# An antibody Fv against a heavy metal-binding domain-containing protein

The binder covers a surface formed by a helix, the neighbouring β-strands and nearby loops of a heavy metal-binding domain-containing protein from Alphaproteobacteria. None of these binders has been made or tested, and all structures and binding effects are predictions.

Target sequence: MALIATGNINYPYEVLGVVHATVSRTPTAGGCGNSGGLPIQEAYEEVTQALYDAALASGGDGVIHVGYDYRMSSANLGCNNTQPVFEVYGWGTAIRTTG

Starting Fv: VH: EVQLVESGGGLVQPGGSLRLSCAASGFWFSPSLMNWVRQAPGKGLEWVGEIDKKSRGYTTHYAESVKGRFTISRDDSKNSLYLQMNSLKTEDTAVYYCARLGLRVKVFGLPDGYKPPWGQGTTVTVSS VL: DIVMTQTPLSLSVTPGQPASISCKSSQSLLDGIGKNLLNWVLQKPGQSPQRLIYEASNRDSGVPDRFSGSGSGTDFTLKISRVEAEDVGVYYCMQDLELPTFGQGTKLEIK

Co-folded model of the target and the binder:
């Protein structure tokens, strides 16, 4: 089970640093040139996975104090419709447990 | 460290079957879309197929050259990816890699960021 | 399937000189929000492939800044501003707008 928390944990650890991740996608399939939609829930999942994977790649075993922000906008790429765009930003503190 | 380790390669006759395994470590395997890619001797890379995560129903897709003969599966409890190869042809002779291909999340902050992993490959030889 | 065509298929370069590899797709690689889903992958001699660039121009972590990707739609270029001995290998472009497909590869050698 991945060690991911939105707050602190009650277990000793070393702090490795701050990690950030971001993804930009459209929530729906359709329109020209699209590679399939990404539901907003899955964008949060992708950002969370990226934070955790970066912590592991840096010698850690978890990420704590995880937070998110998001932004919605529109893109017009020529088809008859404007495509919705969302960006999900995530951050956390990469840690290595020491207990 | 991020690792993908393939196994199960070997020599098999045309028409035979072989099952490849790929063991993953150092990254969160279960939400990852995983791929098989092969490389025939002296040739370029060829995508073989993919399997999506559980929340997407473990949906699979295959290159036309292997459709109906190859089956991709995964076991998230073992962090493992599998390739079942049936009705093998001499054209299937290649090194087979497991890999994550389509990683599009920007990561920054830590000095050595995450890279999409490829395994070392396992060799399959199909000959009489 | 999206066909990826690389030119040249082989390239021999004097150390310190620039190199340029072209990749052309049979259809646009722009996704629904304007990103080009084109990757560059390097396979060094005797090694597994490794990605260098995603979304046409974003370098992966640890990739030297002498590597740069550019292009949009159907035409893409990988440039190495000053080739070094460690850059030898086969370079592939790969699209992942649909089910992934690779170019034929470009072998880079040192003169």
């Amino acid at each position: 089970m991945a060690l991911i928390a939105t707050g602190n944990i009650n277990y000793p650890y070393e702090v490795l640093g701050v990690v950030h991740a971001t993804v930009s996608r459209t929530p729906t399939a359709g329109g020209c040139g699209n590679s399939g939609g990404l539901p907003i829930q899955e964008a949060y999942e992708e950002v969370t996975q990226a934070l955790y994977d970066a912590a592991l790649a840096s010698g850690g075993d978890g990420v704590i104090h995880v937070g998110y922000d998001y932004r919605m906008s529109s893109a017009n790429l020529g088809c008859n419709n404007t495509q919705p765009v969302f960006e999900v930003y995530g951050w956390g503190t990469a840690i290595r447990t020491t207990g | 460290e991020v690792q993908l380790v393939e196994s199960g390669g070997g020599l098999v006759q045309p028409g035979g079957s072989l099952r490849l395994s790929c063991a993953a470590s150092g990254f969160w395997f279960s939400p990852s879309l995983m791929n098989w890619v092969r490389q025939a001797p002296g040739k370029g890379l060829e995508w073989v197929g993919e399997i999506d995560k559980k929340s997407r129903g473990y949906t699979t897709h295959y290159a036309e050259s292997v459709k109906g003969r190859f089956t991709i599966s995964r076991d998230d409890s073992k962090n493992s990816l599998y390739l079942q190869m049936n009705s093998l042809k001499t054209e299937d002779t290649a090194v087979y890699y497991c890999a994550r291909l389509g990683l599009r999340v920007k990561v920054f902050g830590l000095p050595d960021g995450y890279k999409p992993p490829w395994g070392q490959g396992t060799t399959v030889t199909v000959s009489s | 399937d999206i066909v990826m065509t690389q030119t040249p298929l082989s390239l021999s370069v004097t150390p310190g000189q620039p190199a340029s590899i072209s990749c052309k797709s049979s259809q646009s690689l722009l996704d629904g929000i304007g990103k080009n889903l084109l990757n560059w992958v390097l396979q060094k001699p005797g090694q597994s492939p490794q990605r260098l660039i995603y979304e046409a121009s974003n370098r992966d972590s640890g990739v030297p800044d002498r590597f740069s990707g550019s292009g949009s739609g159907t035409d893409f270029t990988l440039k190495i501003s000053r080739v070094e001995a460690e850059d030898v290998g086969v370079y592939y472009c790969m699209q992942d707008l649909e089910l992934p497909t690779f170019g034929q590869g470009t072998k880079l050698e040192i003169k």

Binder residues are marked HC (heavy chain) or LC (light chain), and unmarked residues belong to the target. Numbering is sequential along each chain.

At the start, CDR-H1 and CDR-H2 face the target helix from Glu42 to Asp53. CDR-H3 runs along the strand from Gly17 to Val23, and CDR-L1 sits near Thr26. Each trial mutates the best design so far, called the incumbent, and is compared with it.

## The light-chain rim and the helix face

Trial 1 mutates LC Leu97 to Tyr in CDR-L3. I'd call it neutral for predicted binding, and it is not kept. The leucine has no stable contact and the tyrosine only grazes target Ser35, so the larger side chain seems to find little to work with.

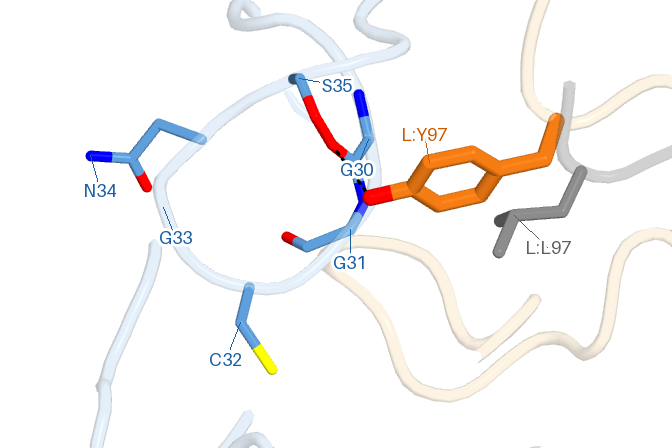
LC Leu97 to Tyr beside target Gly30 to Ser35, with the old side chain gray, the new one orange and the target residues blue. These views use one predicted model apiece and draw its polar contacts as dashes; a bond that most other predictions lack is treated as absent in the text.

Trial 2 combines HC Phe27 to Trp, HC Lys106 to Pro, LC Gly32 to Ala and LC Leu37 to Pro. According to the prediction, this variant binds far worse than the incumbent. It cannot be placed reliably on the target. Beforehand, HC Phe27 and LC Gly32 touch the target lightly, LC Leu37 has no lasting contact, and HC Lys106 hydrogen-bonds to target Thr22, backbone to backbone. Proline lacks an amide hydrogen and restricts the backbone, so it may disrupt that pairing, though no mutation is isolated here.

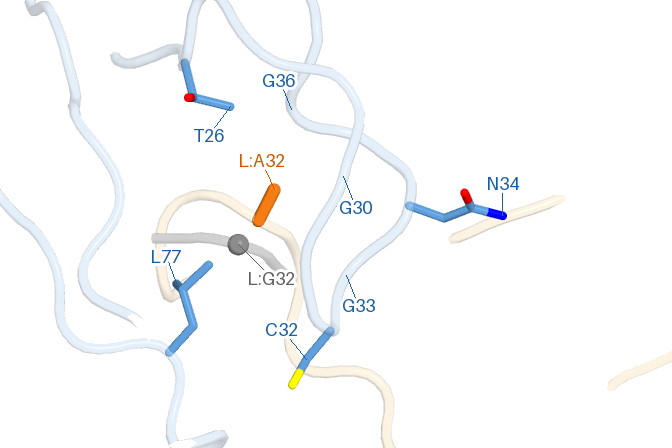
LC Gly32 to Ala, with target Thr26, Asn34 and Leu77.

Trial 3 combines HC Trp28 to Tyr, HC Ser55 to Lys, LC Gly34 to Asp and LC Asn36 to Ser. The predicted binding outlook is positive, and the variant becomes the incumbent. HC Tyr28 gives up target Ile4 but still rests against Ala2, Gln49 and Tyr52, and its backbone still hydrogen-bonds to Gln49 and Asp53. HC Lys55 brings a positive charge near target Glu42 and Glu45, which plausibly suits this acidic patch. LC Asp34 brushes Asn76 and Leu77, LC Ser36 makes no steady contact, and HC Pro31 gains packing against Glu45. The credit belongs to the set as a whole.

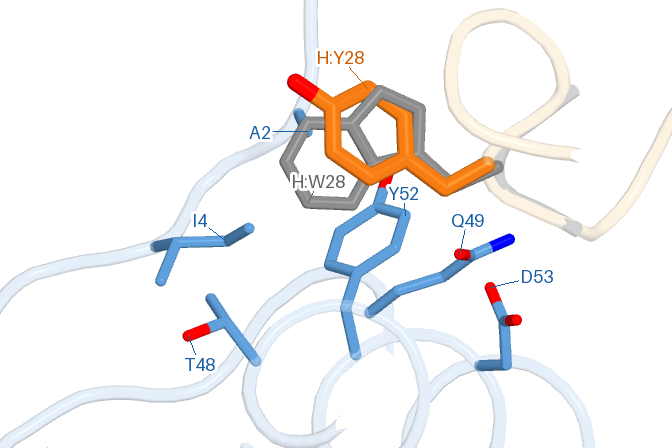
HC Trp28 to Tyr, with target Ala2, Ile4, Gln49, Tyr52 and Asp53.

## The strand edge and its surroundings

Trial 4 mutates HC Phe108 to Trp in CDR-H3. This is a predicted gain for binding and is carried forward. Both residues pair their backbone with target His20, but the phenyl ring covers only His20, while the indole extends over Ala21 and Thr22. The broader ring probably helps by burying more of the strand. Nearby, HC Leu110 gains contact with Ala94 and HC Val105 loses Glu46.

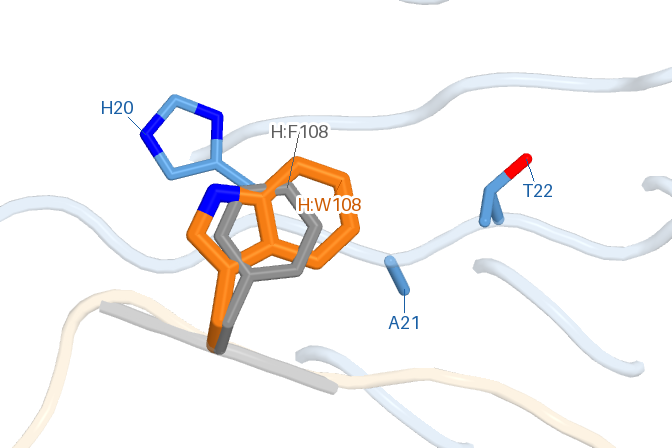
HC Phe108 to Trp, with target His20, Ala21 and Thr22.

Trial 5 repeats LC Leu97 to Tyr on the new background. Relative to the incumbent, it is predicted to bind about the same, and it is left out. Leucine skims target Gly33 and Ser35, whereas tyrosine skims only Gly33. New packing between HC Lys53 and Glu42 brings no evident benefit.

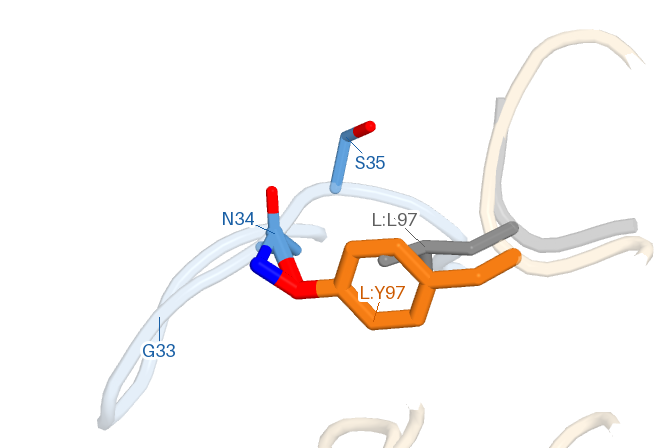
LC Leu97 to Tyr, with target Gly33, Asn34 and Ser35.

Trial 6 combines HC Tyr28 to Phe, HC Pro31 to Ser, HC Trp108 to Phe and HC Leu110 to Gly. I'd call this a heavy loser for predicted binding. No trustworthy bound structure emerges. The set undoes the favorable tryptophan, replaces a proline lying against target Glu45 and Gln49, and removes a leucine side chain nestled among Gly17, Val19, Ala54, Ser58 and Ala94. Lost nonpolar packing is a likely cause, but the blame cannot be apportioned.

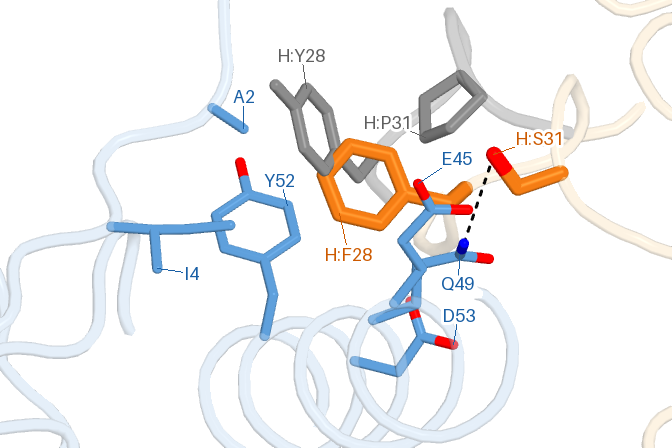
HC Tyr28 to Phe and HC Pro31 to Ser, with target Ala2, Glu45, Gln49 and Tyr52.

Trial 7 mutates HC Arg104 to Lys in CDR-H3. The prediction has this variant binding far worse than the incumbent. The arginine lies against target Arg25 despite their like charges, while lysine leaves it and only grazes Val23. HC Pro31 also loses Glu45, although HC Val105 regains Glu46. Flat guanidinium groups can stack on each other, so arginine's shape may matter more here than its charge.

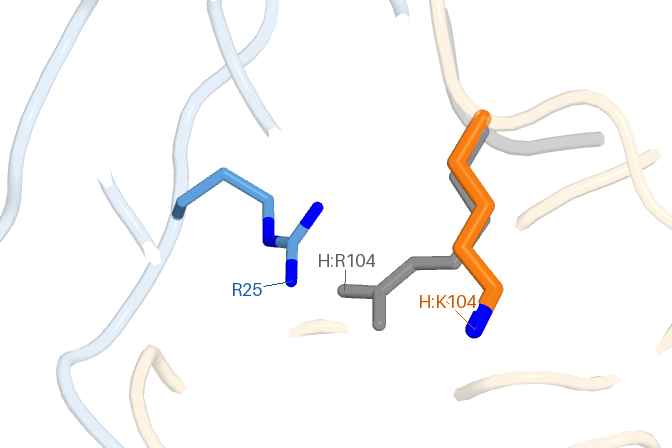
HC Arg104 to Lys, with target Arg25.

Trial 8 combines HC Tyr28 to Glu, HC Arg104 to Ile, HC Leu110 to Ile and LC Ile33 to Tyr. The computed binding outlook is strongly negative. The variant's placement is too uncertain to give new contacts. Every replaced residue packs against the target in the incumbent, including LC Ile33 against Arg25, Thr26 and Val85. Losing the arginine pairing or putting a glutamate near target Asp53 could each contribute.

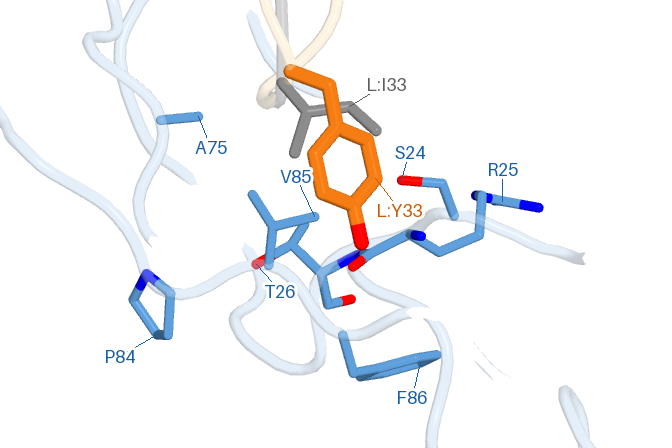
LC Ile33 to Tyr, laid onto the earlier design's pose, with target Ser24, Arg25, Thr26 and Val85.

Trial 9 mutates HC Gly109 to Tyr in CDR-H3. This is a large predicted loss for binding. The glycine lightly touches target Val18 and His20, and the tyrosine variant has no dependable binding position. The loop may lack room for a ring here, or may need a backbone shape that glycine adopts most easily.

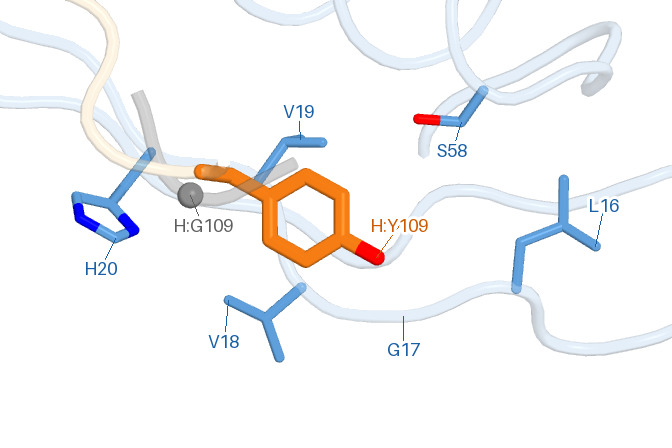
HC Gly109 to Tyr, with target Leu16 to His20 and Ser58.

Trial 10 mutates HC Leu110 to Tyr. Relative to the incumbent, it is expected to bind worse. Leucine fits between the target strand and helix, against Gly17, Val19, Ala54, Ser58 and Ala94. Tyrosine keeps only Ser58, and HC Pro31 loses Glu45. This mostly nonpolar hollow seems poorly shaped for a long ring with a polar tip.

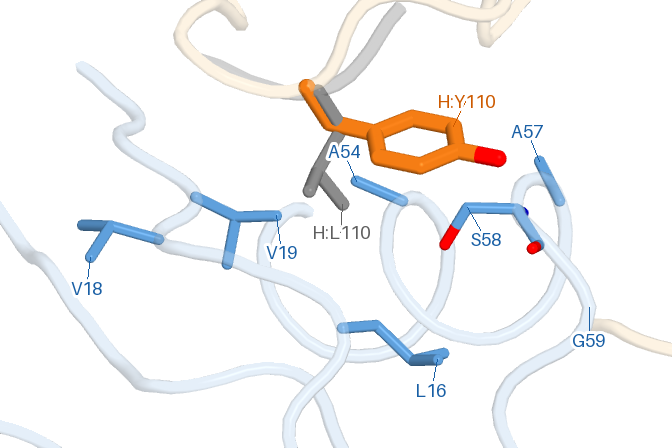
HC Leu110 to Tyr, with target Val19, Ala54 and Ser58.

## The helix end and the central contacts

Trial 11 mutates HC Gly26 to Leu in CDR-H1. I'd call it a winner for predicted binding, and it joins the incumbent. Glycine and leucine both merely brush target Leu56, while HC Tyr28 loses its packing with Ala2 and HC Pro31 with Glu45. The contacts do not explain the gain.

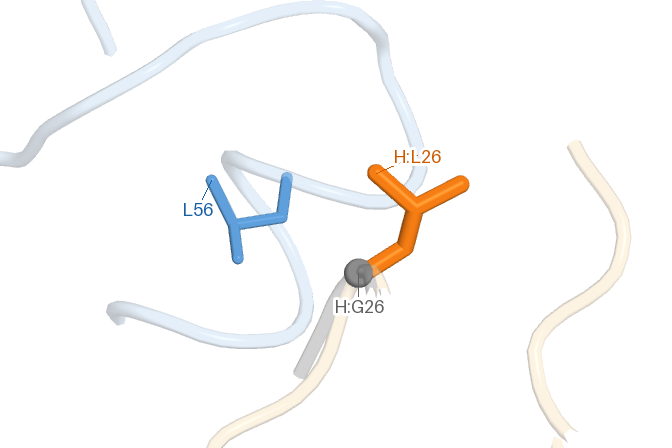
HC Gly26 to Leu, with target Leu56.

Trial 12 mutates HC Arg104 to Tyr. According to the prediction, it binds worse than the incumbent. Tyrosine gives up target Arg25 for glancing contact with Thr22 and Val23, and HC Val105 regains Glu46. Removing the like-charge pair thus fails to help, which, together with the lysine result, suggests that the arginine contact is useful.

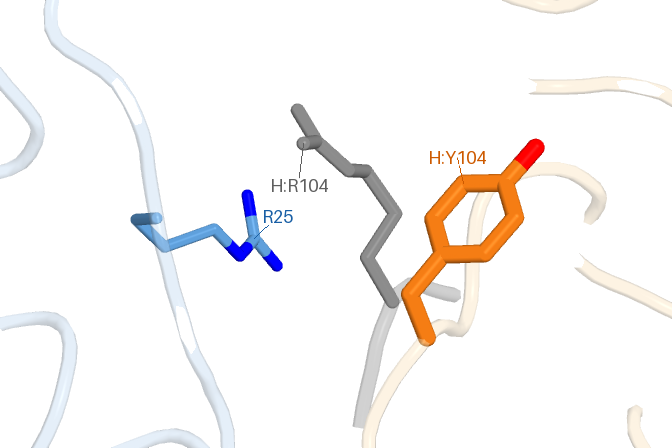
HC Arg104 to Tyr, with target Arg25.

Trial 13 mutates HC Val105 to Gln in CDR-H3. The modelled binding outlook is sharply negative. Valine bridges target Val23 on the strand and Ala50 on the helix, whereas glutamine keeps only Ala50. HC Arg104 loses Arg25, HC Leu110 trades Ala54 and Ala94 for Leu16 and a backbone hydrogen bond to Val18, and LC Ile33 picks up Ser24. A longer, polar side chain at this nonpolar spot appears to unsettle much of the loop.

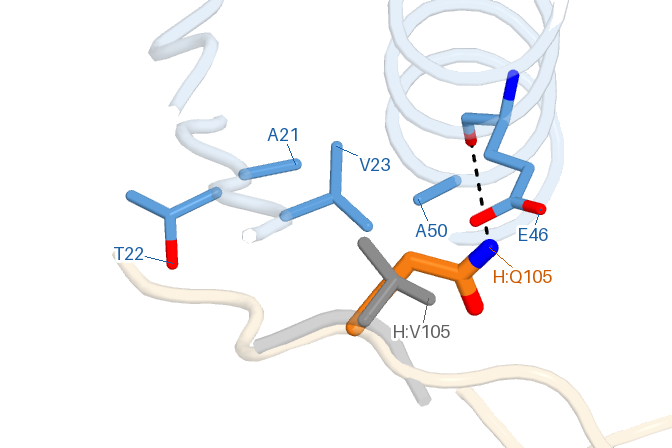
HC Val105 to Gln, with target Val23, Glu46 and Ala50.

## The helix flank and CDR-L1

Trial 14 combines HC Tyr28 to Phe, HC Gly109 to Ser, HC Tyr114 to Leu and LC Asp34 to Glu. The set is a large loss for predicted binding. The Fv shifts on the target and some contacts appear: HC Phe28 adds Ala2 and Ile4, HC Ser109 meets Val19, and HC Leu114 keeps Asp53 while swapping Ala54 for Ala50. However, LC Glu34 lets go of Leu77, HC Trp108 of Ala21 and HC Leu110 of Gly17, and the salt bridge from HC Lys53 to Glu42 breaks. Trial 9 makes the glycine replacement a suspect, without singling it out.

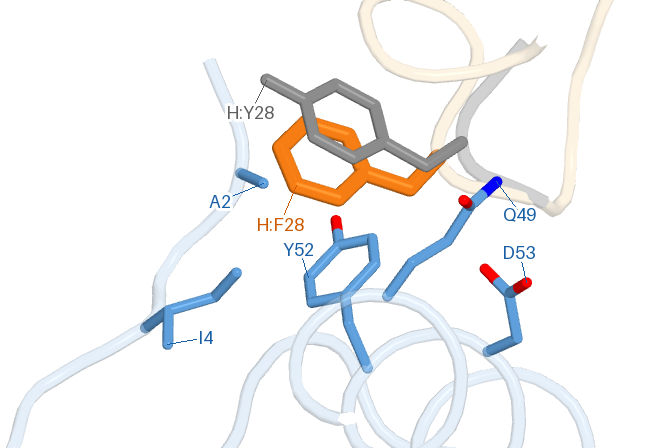
HC Tyr28 to Phe, with target Ala2, Ile4, Gln49, Tyr52 and Asp53.

Trial 15 combines HC Lys55 to His, HC Leu110 to Ile, HC Tyr114 to Ala and LC Ile33 to Ala. Relative to the incumbent, it is predicted to bind far worse. HC His55 exchanges a salt bridge with target Glu45 for a hydrogen bond and packing with Glu42. HC Ile110 pairs its backbone with Val18 but retains only Gly17 from the hollow. HC Ala114 loses Asp53 and Ala54, and LC Ala33 scarcely reaches Thr26. The combined loss of packing probably outweighs the contacts gained elsewhere.

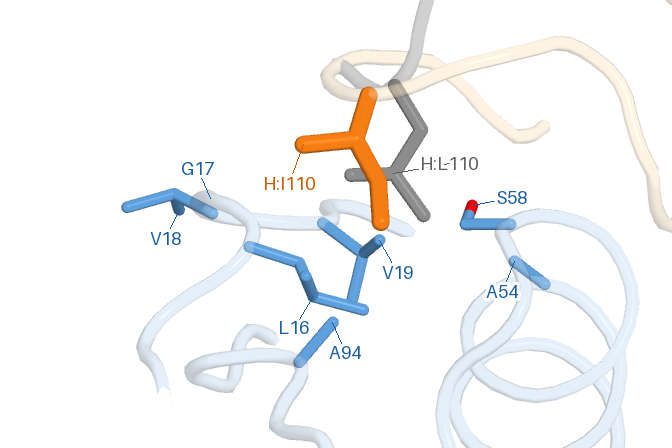
HC Leu110 to Ile, with target Gly17, Val18, Val19, Ala54, Ser58 and Ala94.

Trial 16 mutates LC Gly32 to Gln in CDR-L1. I'd call it neutral for computed binding, and the incumbent stays. The glycine's backbone hydrogen-bonds to target Asn34. Glutamine instead rests on Thr26 and Ser35 and hydrogen-bonds to the backbone of Thr28, Gly30 and Ser35, while HC Lys55 loses its salt bridge to Glu45. That loss, or the cost of ordering a target loop, may cancel the new bonds.

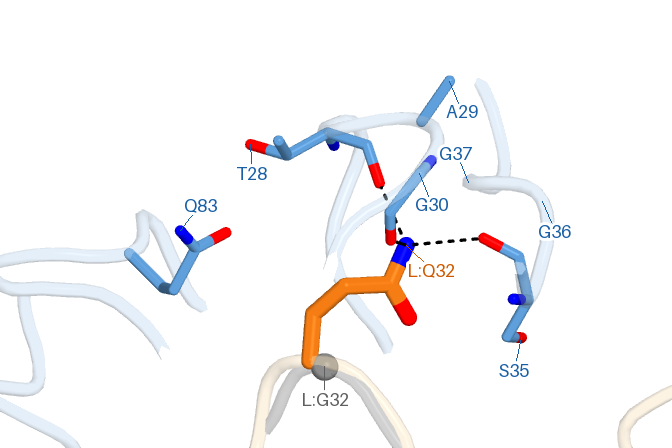
LC Gly32 to Gln, with target Thr28, Gly30 and Ser35.

## The whole interface

The best design is the one from trial 11, which is predicted to bind far better than the start. It carries HC Gly26 to Leu, HC Trp28 to Tyr, HC Ser55 to Lys, HC Phe108 to Trp, LC Gly34 to Asp and LC Asn36 to Ser.

Final Fv: VH: EVQLVESGGGLVQPGGSLRLSCAASLFYFSPSLMNWVRQAPGKGLEWVGEIDKKKRGYTTHYAESVKGRFTISRDDSKNSLYLQMNSLKTEDTAVYYCARLGLRVKVWGLPDGYKPPWGQGTTVTVSS VL: DIVMTQTPLSLSVTPGQPASISCKSSQSLLDGIDKSLLNWVLQKPGQSPQRLIYEASNRDSGVPDRFSGSGSGTDFTLKISRVEAEDVGVYYCMQDLELPTFGQGTKLEIK

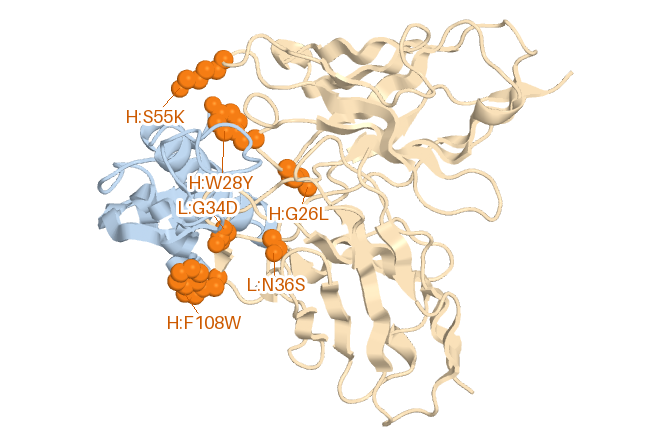
The final complex, with the target pale blue, the binder pale orange and the side chains that differ from the start as orange spheres.

The predictions favor a CDR-H3 that pairs its backbone with target His20 and Thr22 through HC Trp108 and HC Lys106. Along this loop they favor arginine at HC 104 against Arg25, compact nonpolar valine at HC 105, a broad indole at HC 108, glycine at HC 109 and leucine at HC 110 in the hollow between strand and helix.

On the helix, the favored design sets aromatic HC Tyr28 and HC Tyr114 against the stretch from Gln49 to Ala54. Basic HC Lys53, HC Lys55, HC Arg56 and HC Arg100 meet acidic Glu42, Glu45 and Asp53, and at the rim LC Ile33 packs against Leu77 and Val85. None of these binder residues is tested alone. Leucine is preferred to glycine at HC 26, for no clear structural reason.

The predictions argue against a long polar residue at HC 105, tyrosine at HC 104, HC 109 or HC 110, and even the conservative lysine at HC 104. Tyrosine at LC 97 and glutamine at LC 32, both facing the target loop around Ser35, bring no predicted gain.